The target is an AraC effector-binding domain-containing protein from Coriobacteriales, possibly just one domain of it.

Target sequence: MEYRIIEKGEFRLAGVAARVPMQFEGENPAIAELALSITEAQRAEMHRLMDTEPRRVVNASWNSDTNFQEEAGELTHLIGVPTMAHEAGENLALVEVPALTWAVFPNDGPHPETMQQTTARIYAEWLAEAPYELDGFRMLSFSDVRDDGTAYSEIWVPVHCKA

Starting binder sequence: MRRLLRGKLARENGRIYIYIEKDGKWYRYSPREFEKAAKEAGLEKVLEQAKLAVIMFQLMGRNAMELVLEA

Here is the predicted structure of the unmutated complex.
Amino acid sequence: MEYRIIEKGEFRLAGVAARVPMQFEGENPAIAELALSITEAQRAEMHRLMDTEPRRVVNASWNSDTNFQEEAGELTHLIGVPTMAHEAGENLALVEVPALTWAVFPNDGPHPETMQQTTARIYAEWLAEAPYELDGFRMLSFSDVRDDGTAYSEIWVPVHCKA
Amino acid sequence: MRRLLRGKLARENGRIYIYIEKDGKWYRYSPREFEKAAKEAGLEKVLEQAKLAVIMFQLMGRNAMELVLEA
């Protein structure tokens, strides 16, 4: 499968963020509700702040405390933009992302199916063959959705070389 | 030397199950059962990988996902 490796220094994400529950059963509306909470003023501030790669509005997830014993847990989800700024207005959260090595998986096709399939192939194929391991739970993604329902998307996950 | 475990995540009756292939046979675990088995076997790395895979599986909304776990 197609991928590239990027070494990226520290940056920030400016966006709306929440702790969202892990759903071992049923649907989880919390991410959709977070997306709907974004005001026009917040969108304008995000576009003002967007100044480092990937230069897109991204979905980001990290900081999971998944608990199999209780079949429970939460993760942090953010919808926002990559920025080098040290302040953000409009009540946007500003979250640090450390310097990391990223595996980046570009994909293009019917949306959202192509991105979902690419994500599944990381776990089914890529991790078995690649010289990398996942470096904790963290994911960024974006999709440039076209009028015909296709999208160019990228999935970004932190990695390190196998020992 | 790497040790690879072939597995699968599946949603059955609305609940998530973890399947592991061993000696040509598939064994089904609830998340609770999987954690207990992995801890008893000293497979903490496998357990962490499975937790990451479950998170991704839920975010995708699919009914099944193959995976590989590395001890």

Nothing here was tested in the lab: all structures and effects on binding are a model's predictions.

## Round 1: position 67

The first substitution is L to Q at position 67, on binder strand 4, where the leucine grazes target Y123 and A124. The variant scores below the starting design, which remains the incumbent. Glutamine makes the same faint contacts, while binder E35 loses its hydrogen bond to the backbone of target Q69. A polar amide may be a poor match for this largely nonpolar patch.

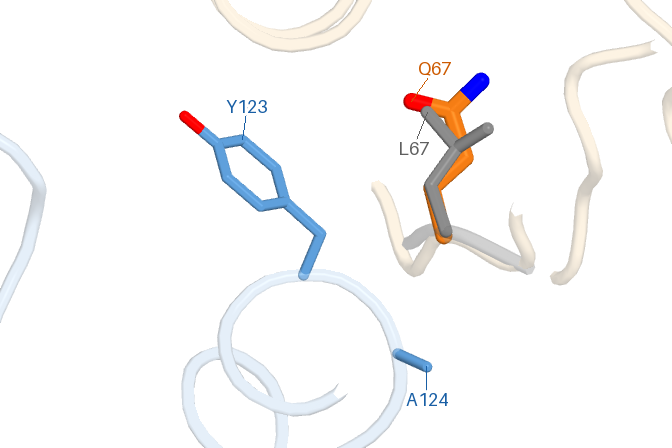
L to Q at position 67 beside target Y123 and A124, with the old side chain gray, the new one orange and target residues blue. In every panel, a dashed line is a polar contact in that particular model; a bond that most other predictions lack is treated as absent in the text.

## Round 2: positions 52 and 53

Binder helix 2 takes L to M at position 52 and A to N at position 53. The old residues rest on target F137 and Y123, respectively. The pair is expected to reduce affinity sharply and is dropped. M52 extends to target Y123 and L134, N53 stays on Y123, and binder M56 loses target F137. Crowding around the tyrosine is plausible, though neither change can be blamed individually.

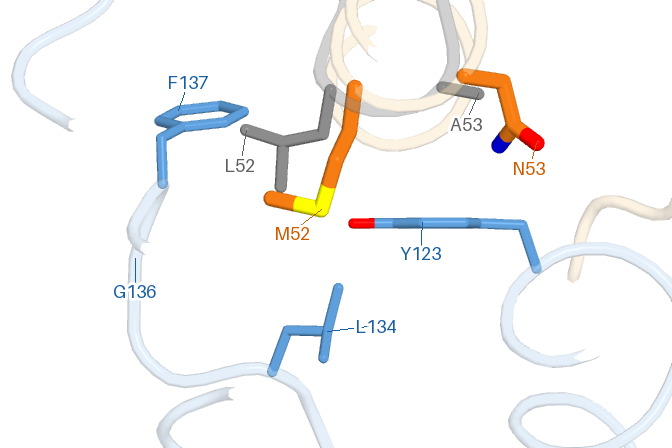
L to M at position 52 and A to N at position 53, with target Y123, L134, G136 and F137.

## Round 3: position 54

V to A at position 54 shortens a helix 2 side chain lying against target F68. Predicted binding is about unchanged, and the incumbent stays. Alanine still reaches the ring, which several other binder residues also surround, so the valine's extra bulk appears dispensable.

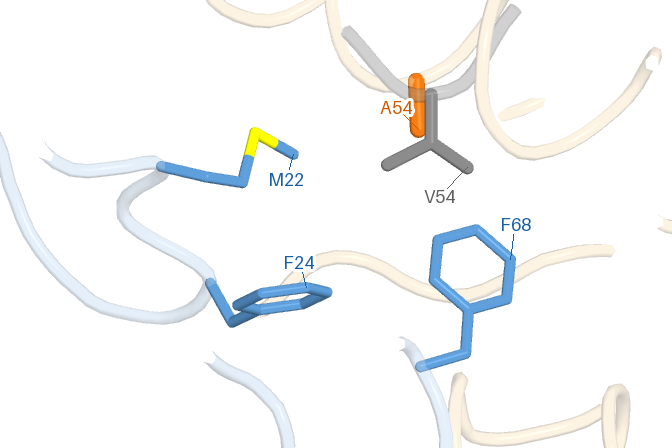
V to A at position 54, with target M22, F24 and F68.

## Round 4: position 67

L to I at position 67 revisits the leucine that skims target Y123 and A124. This variant is a better predicted binder and becomes the incumbent. Direct contact stays faint. Binder R11 gains a hydrogen bond to the backbone of target F24, and binder I55 meets target S64, but both also happened with glutamine. A likelier explanation is that isoleucine stays nonpolar and, being β-branched, suits a strand.

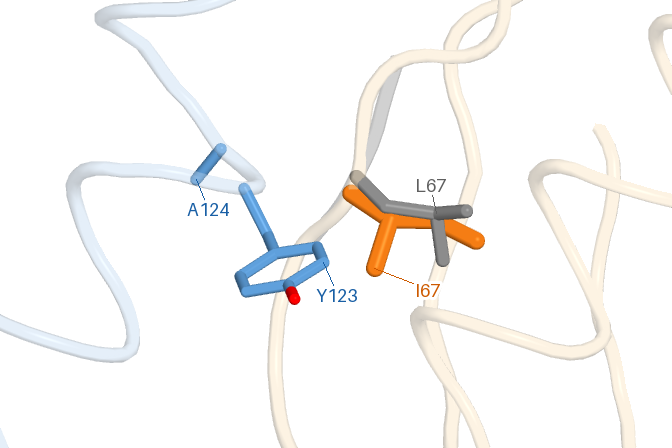
L to I at position 67, with target Y123 and A124.

## Round 5: positions 59 and 68

This round combines L to Y at position 59 with V to I at position 68. Binder L59 sits against target L75 and F137, while binder V68 touches target A128 and shares a backbone hydrogen bond with target Y123. The result is a poorer predicted binder, so neither is kept. I68 preserves its contacts and adds target A124, whereas Y59 trades target F137 for I31. The tyrosine may be too large for the leucine's niche, but it is not tested alone.

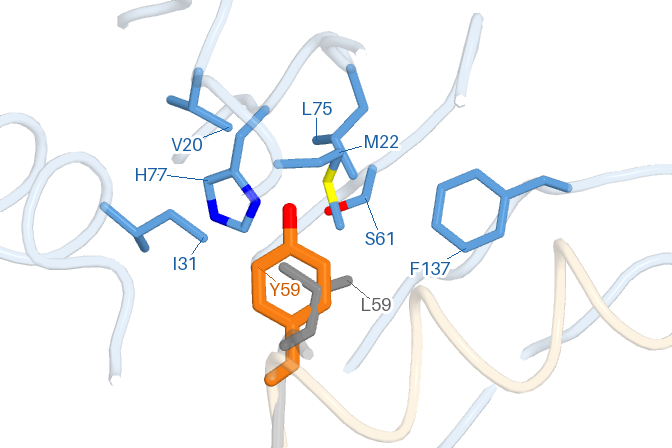
L to Y at position 59, with target residues including I31, L75 and F137.

## Round 6: positions 35 and 53

Here the substitutions are E to H at position 35 and A to I at position 53. The glutamate, in binder helix 1, lies on target F68 and hydrogen-bonds to target Q69, including its backbone. The alanine faces target Y123. Together they score below the incumbent and are discarded. H35 touches both loop residues without those hydrogen bonds, and I53 remains on the tyrosine. Both losing pairs that enlarge position 53 hint at limited room there, without proving it.

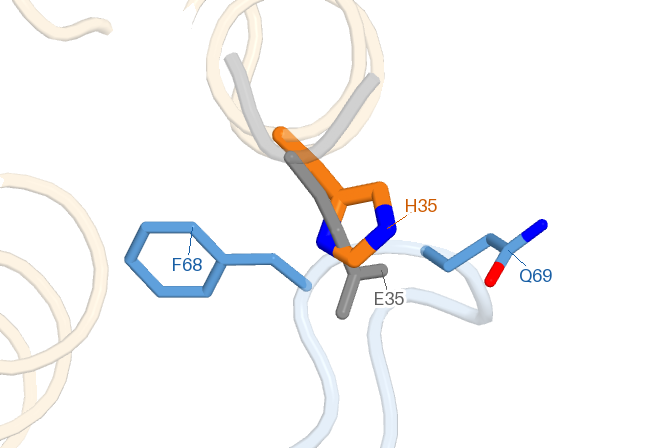
E to H at position 35, with target F68 and Q69.

## Round 7: positions 55 and 61

I to V at position 55 is paired with G to E at position 61. The isoleucine, in helix 2, contacts target M22, S64, T66 and F137; the loop glycine has no lasting partner. The combination is expected to reduce affinity and is set aside. V55 gives up target T66, and E61 only brushes target Q116. Losing glycine's backbone freedom could strain the loop, although the two effects cannot be separated.

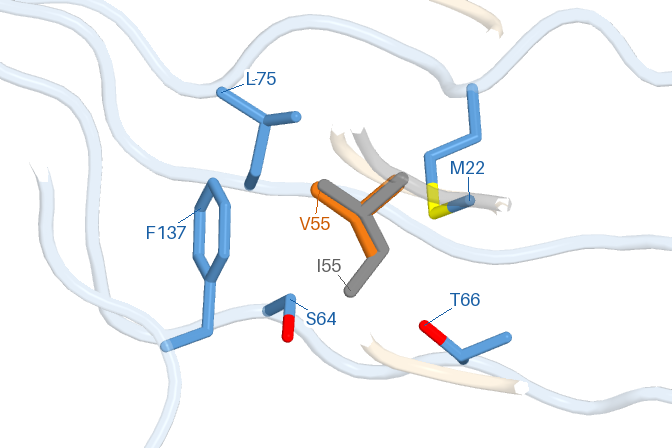
I to V at position 55, with target M22, S64, T66, L75 and F137.

## Round 8: positions 11 and 35

The binder receives R to M at position 11 and E to R at position 35. R11, on strand 1, hydrogen-bonds to the backbone of target F24, and E35 engages target F68 and Q69. The incumbent scores above this variant and is retained. M11, whose side chain cannot donate a hydrogen bond, just grazes target F24 and E25. R35 still bonds to target Q69, though no longer to its backbone. Either lost backbone contact could contribute.

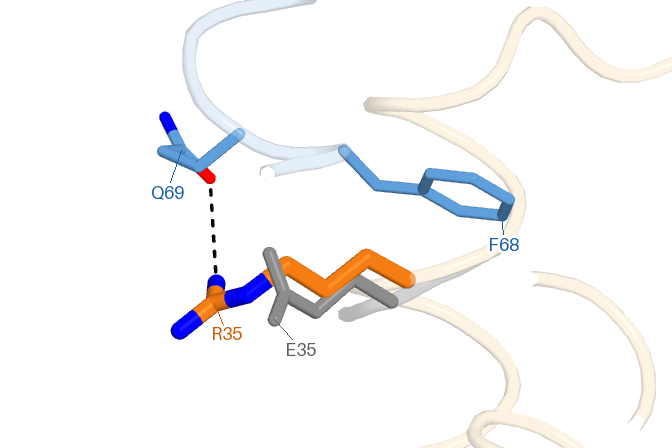
E to R at position 35, with target F68 and Q69.

## Round 9: position 58

Q to N at position 58 trims a helix 2 residue that leans on target M22 and hydrogen-bonds to the backbone of target Q23. The shorter version is a poorer predicted binder and is not adopted. Asparagine touches both residues but loses the bond. With one methylene fewer, its amide probably falls short of the backbone.

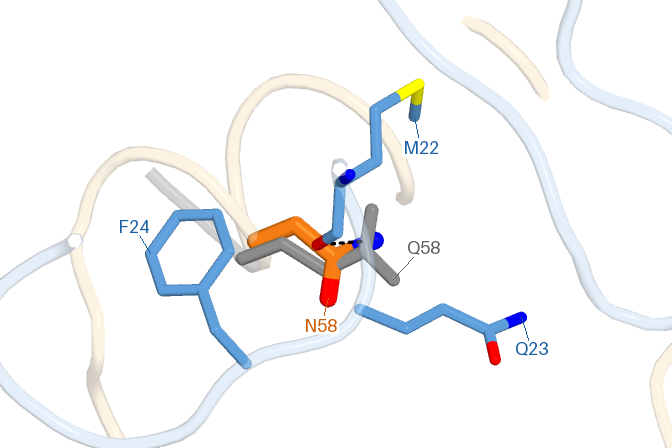
Q to N at position 58, with target M22, Q23 and F24.

## Round 10: positions 35 and 36

Helix 1 takes E to P at position 35 and K to R at position 36. The glutamate contacts target F68 and Q69, while the lysine has no consistent target contact. This pair scores far below the incumbent and is dropped. P35 touches both target residues without hydrogen bonding, and R36 remains unengaged. Proline lacks the backbone NH that a helix uses, so distortion is a reasonable suspicion, though the substitution is not isolated.

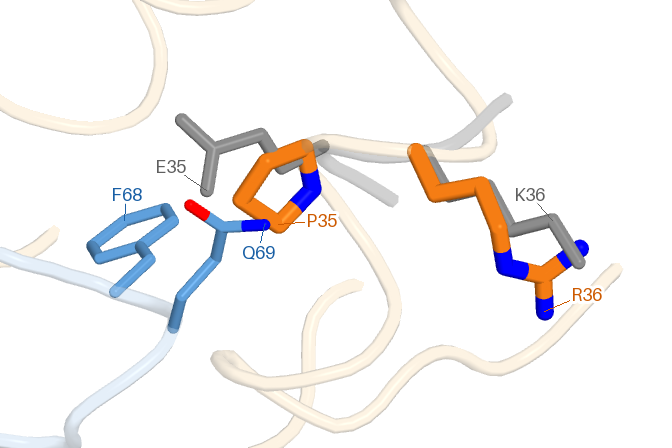
E to P at position 35 and K to R at position 36, with target F68 and Q69.

## Round 11: positions 52 and 55

L to M at position 52 returns, now with I to P at position 55. In the incumbent, L52 lies against target L134, G136 and F137, and I55 against target M22, S64, T66 and F137. The pair is expected to enhance affinity, and both substitutions are carried forward.

M52 keeps target G136 and F137, and P55 keeps all its predecessor's partners except T66. Binder K51 now rests on that threonine and hydrogen-bonds to it through its own backbone. Proline may reshape helix 2 and free a backbone carbonyl for this bond, but credit belongs to the pair. Methionine at 52 is evidently acceptable in this setting, which casts more suspicion on N53 in round 2.

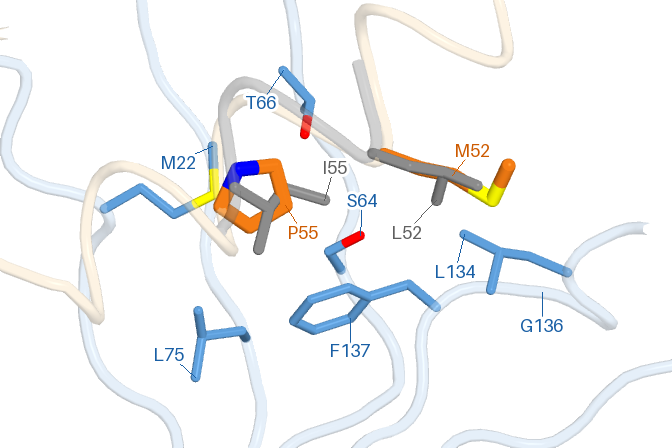
I to P at position 55 and L to M at position 52, with target residues including M22, S64, T66, G136 and F137.

## Round 12: positions 50 and 66

A to R at position 50 comes with E to Q at position 66. The helix 2 alanine sits against target F68, and the strand 4 glutamate lightly contacts target A120, Y123 and A124. The variant is a much poorer predicted binder and is rejected. Its placement on the target is too uncertain for new contacts to be read. A long, charged arginine may not fit beside F68, but that is conjecture.

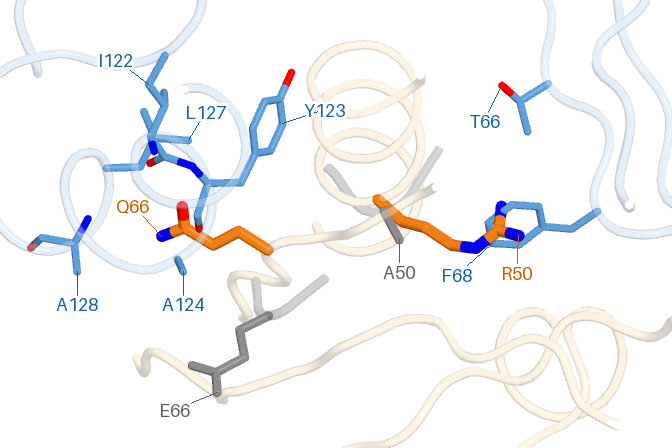
E to Q at position 66 and A to R at position 50, laid onto the earlier design's pose near target T66, F68, Y123 and A124.

## Round 13: positions 4 and 62

The next substitutions are L to Y at position 4 and R to M at position 62. The strand 1 leucine touches target A128, and the loop arginine skims target Q116, Q117 and A120. The variant scores above the incumbent and replaces it.

Y4 keeps target A128 and adds a hydrogen bond to target K162, while M62 settles against target Q116. Binder I67 also closes onto target Y123, although binder K45 loses its salt bridge to target E133. The tyrosine's hydroxyl and the methionine's uncharged chain could each help; their shares are unknown.

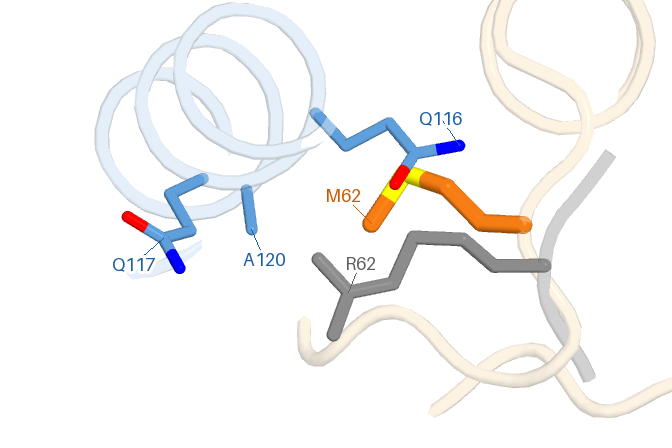
R to M at position 62, with target Q116, Q117 and A120.

## Round 14: position 70

E to N at position 70 neutralizes a strand 4 residue lying near the like charge of target E133. The change is expected to reduce affinity, so the glutamate stays. N70 hydrogen-bonds to the backbone of target L127, but binder R2 loses its salt bridge to target E133 and binder Y4 its bond to target K162. The glutamate may help organize this cluster of charges, outweighing the apparent repulsion.

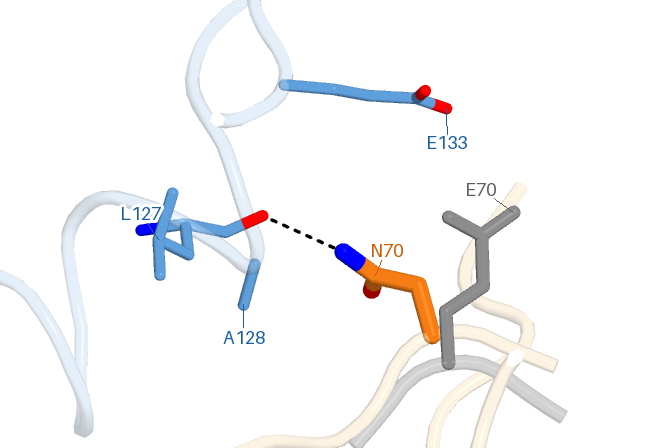
E to N at position 70, with target L127, A128 and E133.

## Round 15: position 31

P to E at position 31 alters a helix 1 residue nestled among target F24, F68 and E71. The variant scores about level with the incumbent and is not taken up. Glutamate keeps the same partners, though binder K51 loses its backbone bond to target T66. The site seems tolerant, and the contacts do not explain why an acid beside target E71 costs so little.

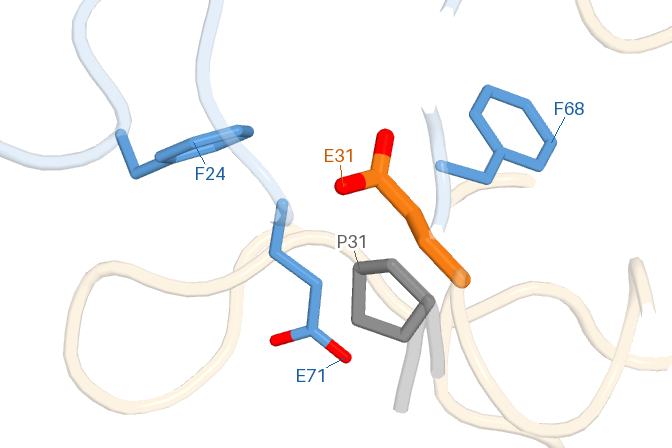
P to E at position 31, with target F24, F68 and E71.

## Round 16: position 35

E to H at position 35 now appears alone, replacing the glutamate that lies on target F68 and bonds to the backbone of target Q69. Expected affinity is essentially unchanged, and the incumbent stands. Histidine touches both residues and forms its own hydrogen bond to Q69. Glutamate therefore seems replaceable, which points toward I53 as the liability in round 6, though the surrounding design has since changed.

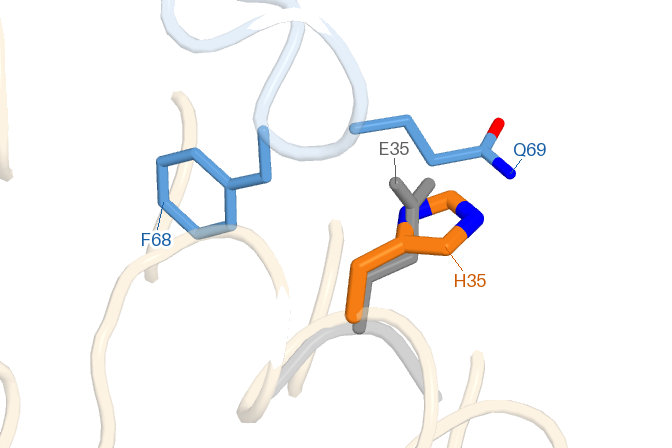
E to H at position 35, with target F68 and Q69.

## Round 17: positions 61 and 62

The loop after helix 2 takes G to L at position 61 and M to K at position 62. The glycine grazes target Q116, and the methionine rests against it. The pair scores below the incumbent and is dropped. L61 gains firmer contact with Q116, but K62 only skims target Q116 and Q117, much as arginine did. Binder L59 loses target F137, and binder I67 loses target Y123. Removing the glycine, restoring a positive charge, or both may be responsible.

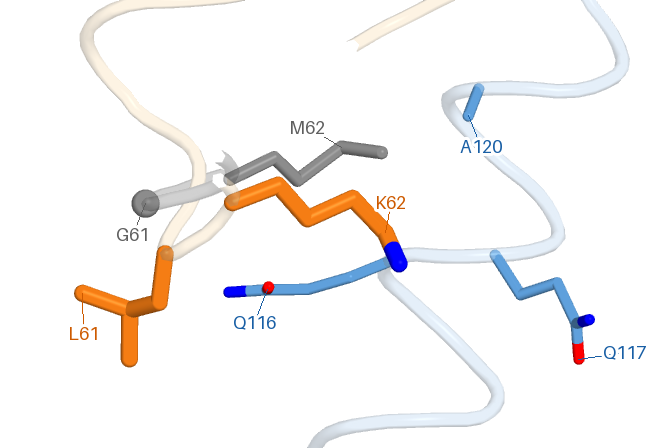
G to L at position 61 and M to K at position 62, with target Q116, Q117 and A120.

## The resulting design

The best design is the incumbent from round 13, a far better predicted binder than the start, with a confidently modelled interface. It carries Y4, M52, P55, M62 and I67.

Final binder sequence: MRRYLRGKLARENGRIYIYIEKDGKWYRYSPREFEKAAKEAGLEKVLEQAKMAVPMFQLMGMNAMEIVLEA

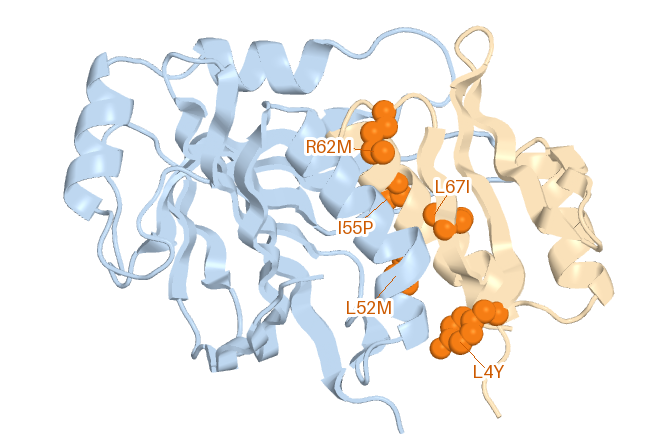
The final complex, with the target pale blue, the binder pale orange and side chains that differ from the start as orange spheres.

## What the predictions favor

The predictions favor mostly nonpolar cover for the target's exposed aromatic residues. Binder I18, P31, F34, L47, A50 and V54 help enclose target F68. Binder A53, M56, M65 and I67 lie on target Y123, and P55 and L59 on target F137. Position 67 does best with a β-branched hydrophobic residue, while M52 with P55, and Y4 with M62, are supported as pairs.

Polar contacts border this core. Position 58 favors glutamine's reach to the backbone of target Q23, and binder I16 and V68 make backbone hydrogen bonds with target F24 and Y123. Binder R2, Y4 and E70 are best kept together near target E133 and K162. Positions 31, 35 and 54 tolerate glutamate, histidine and alanine, respectively.

Single substitutions argue against glutamine at 67 and asparagine at 58 or 70. Evidence from pairs alone also cautions against enlarging A50, A53 or L59, replacing G61, putting proline at 35, or placing a positive charge at 62.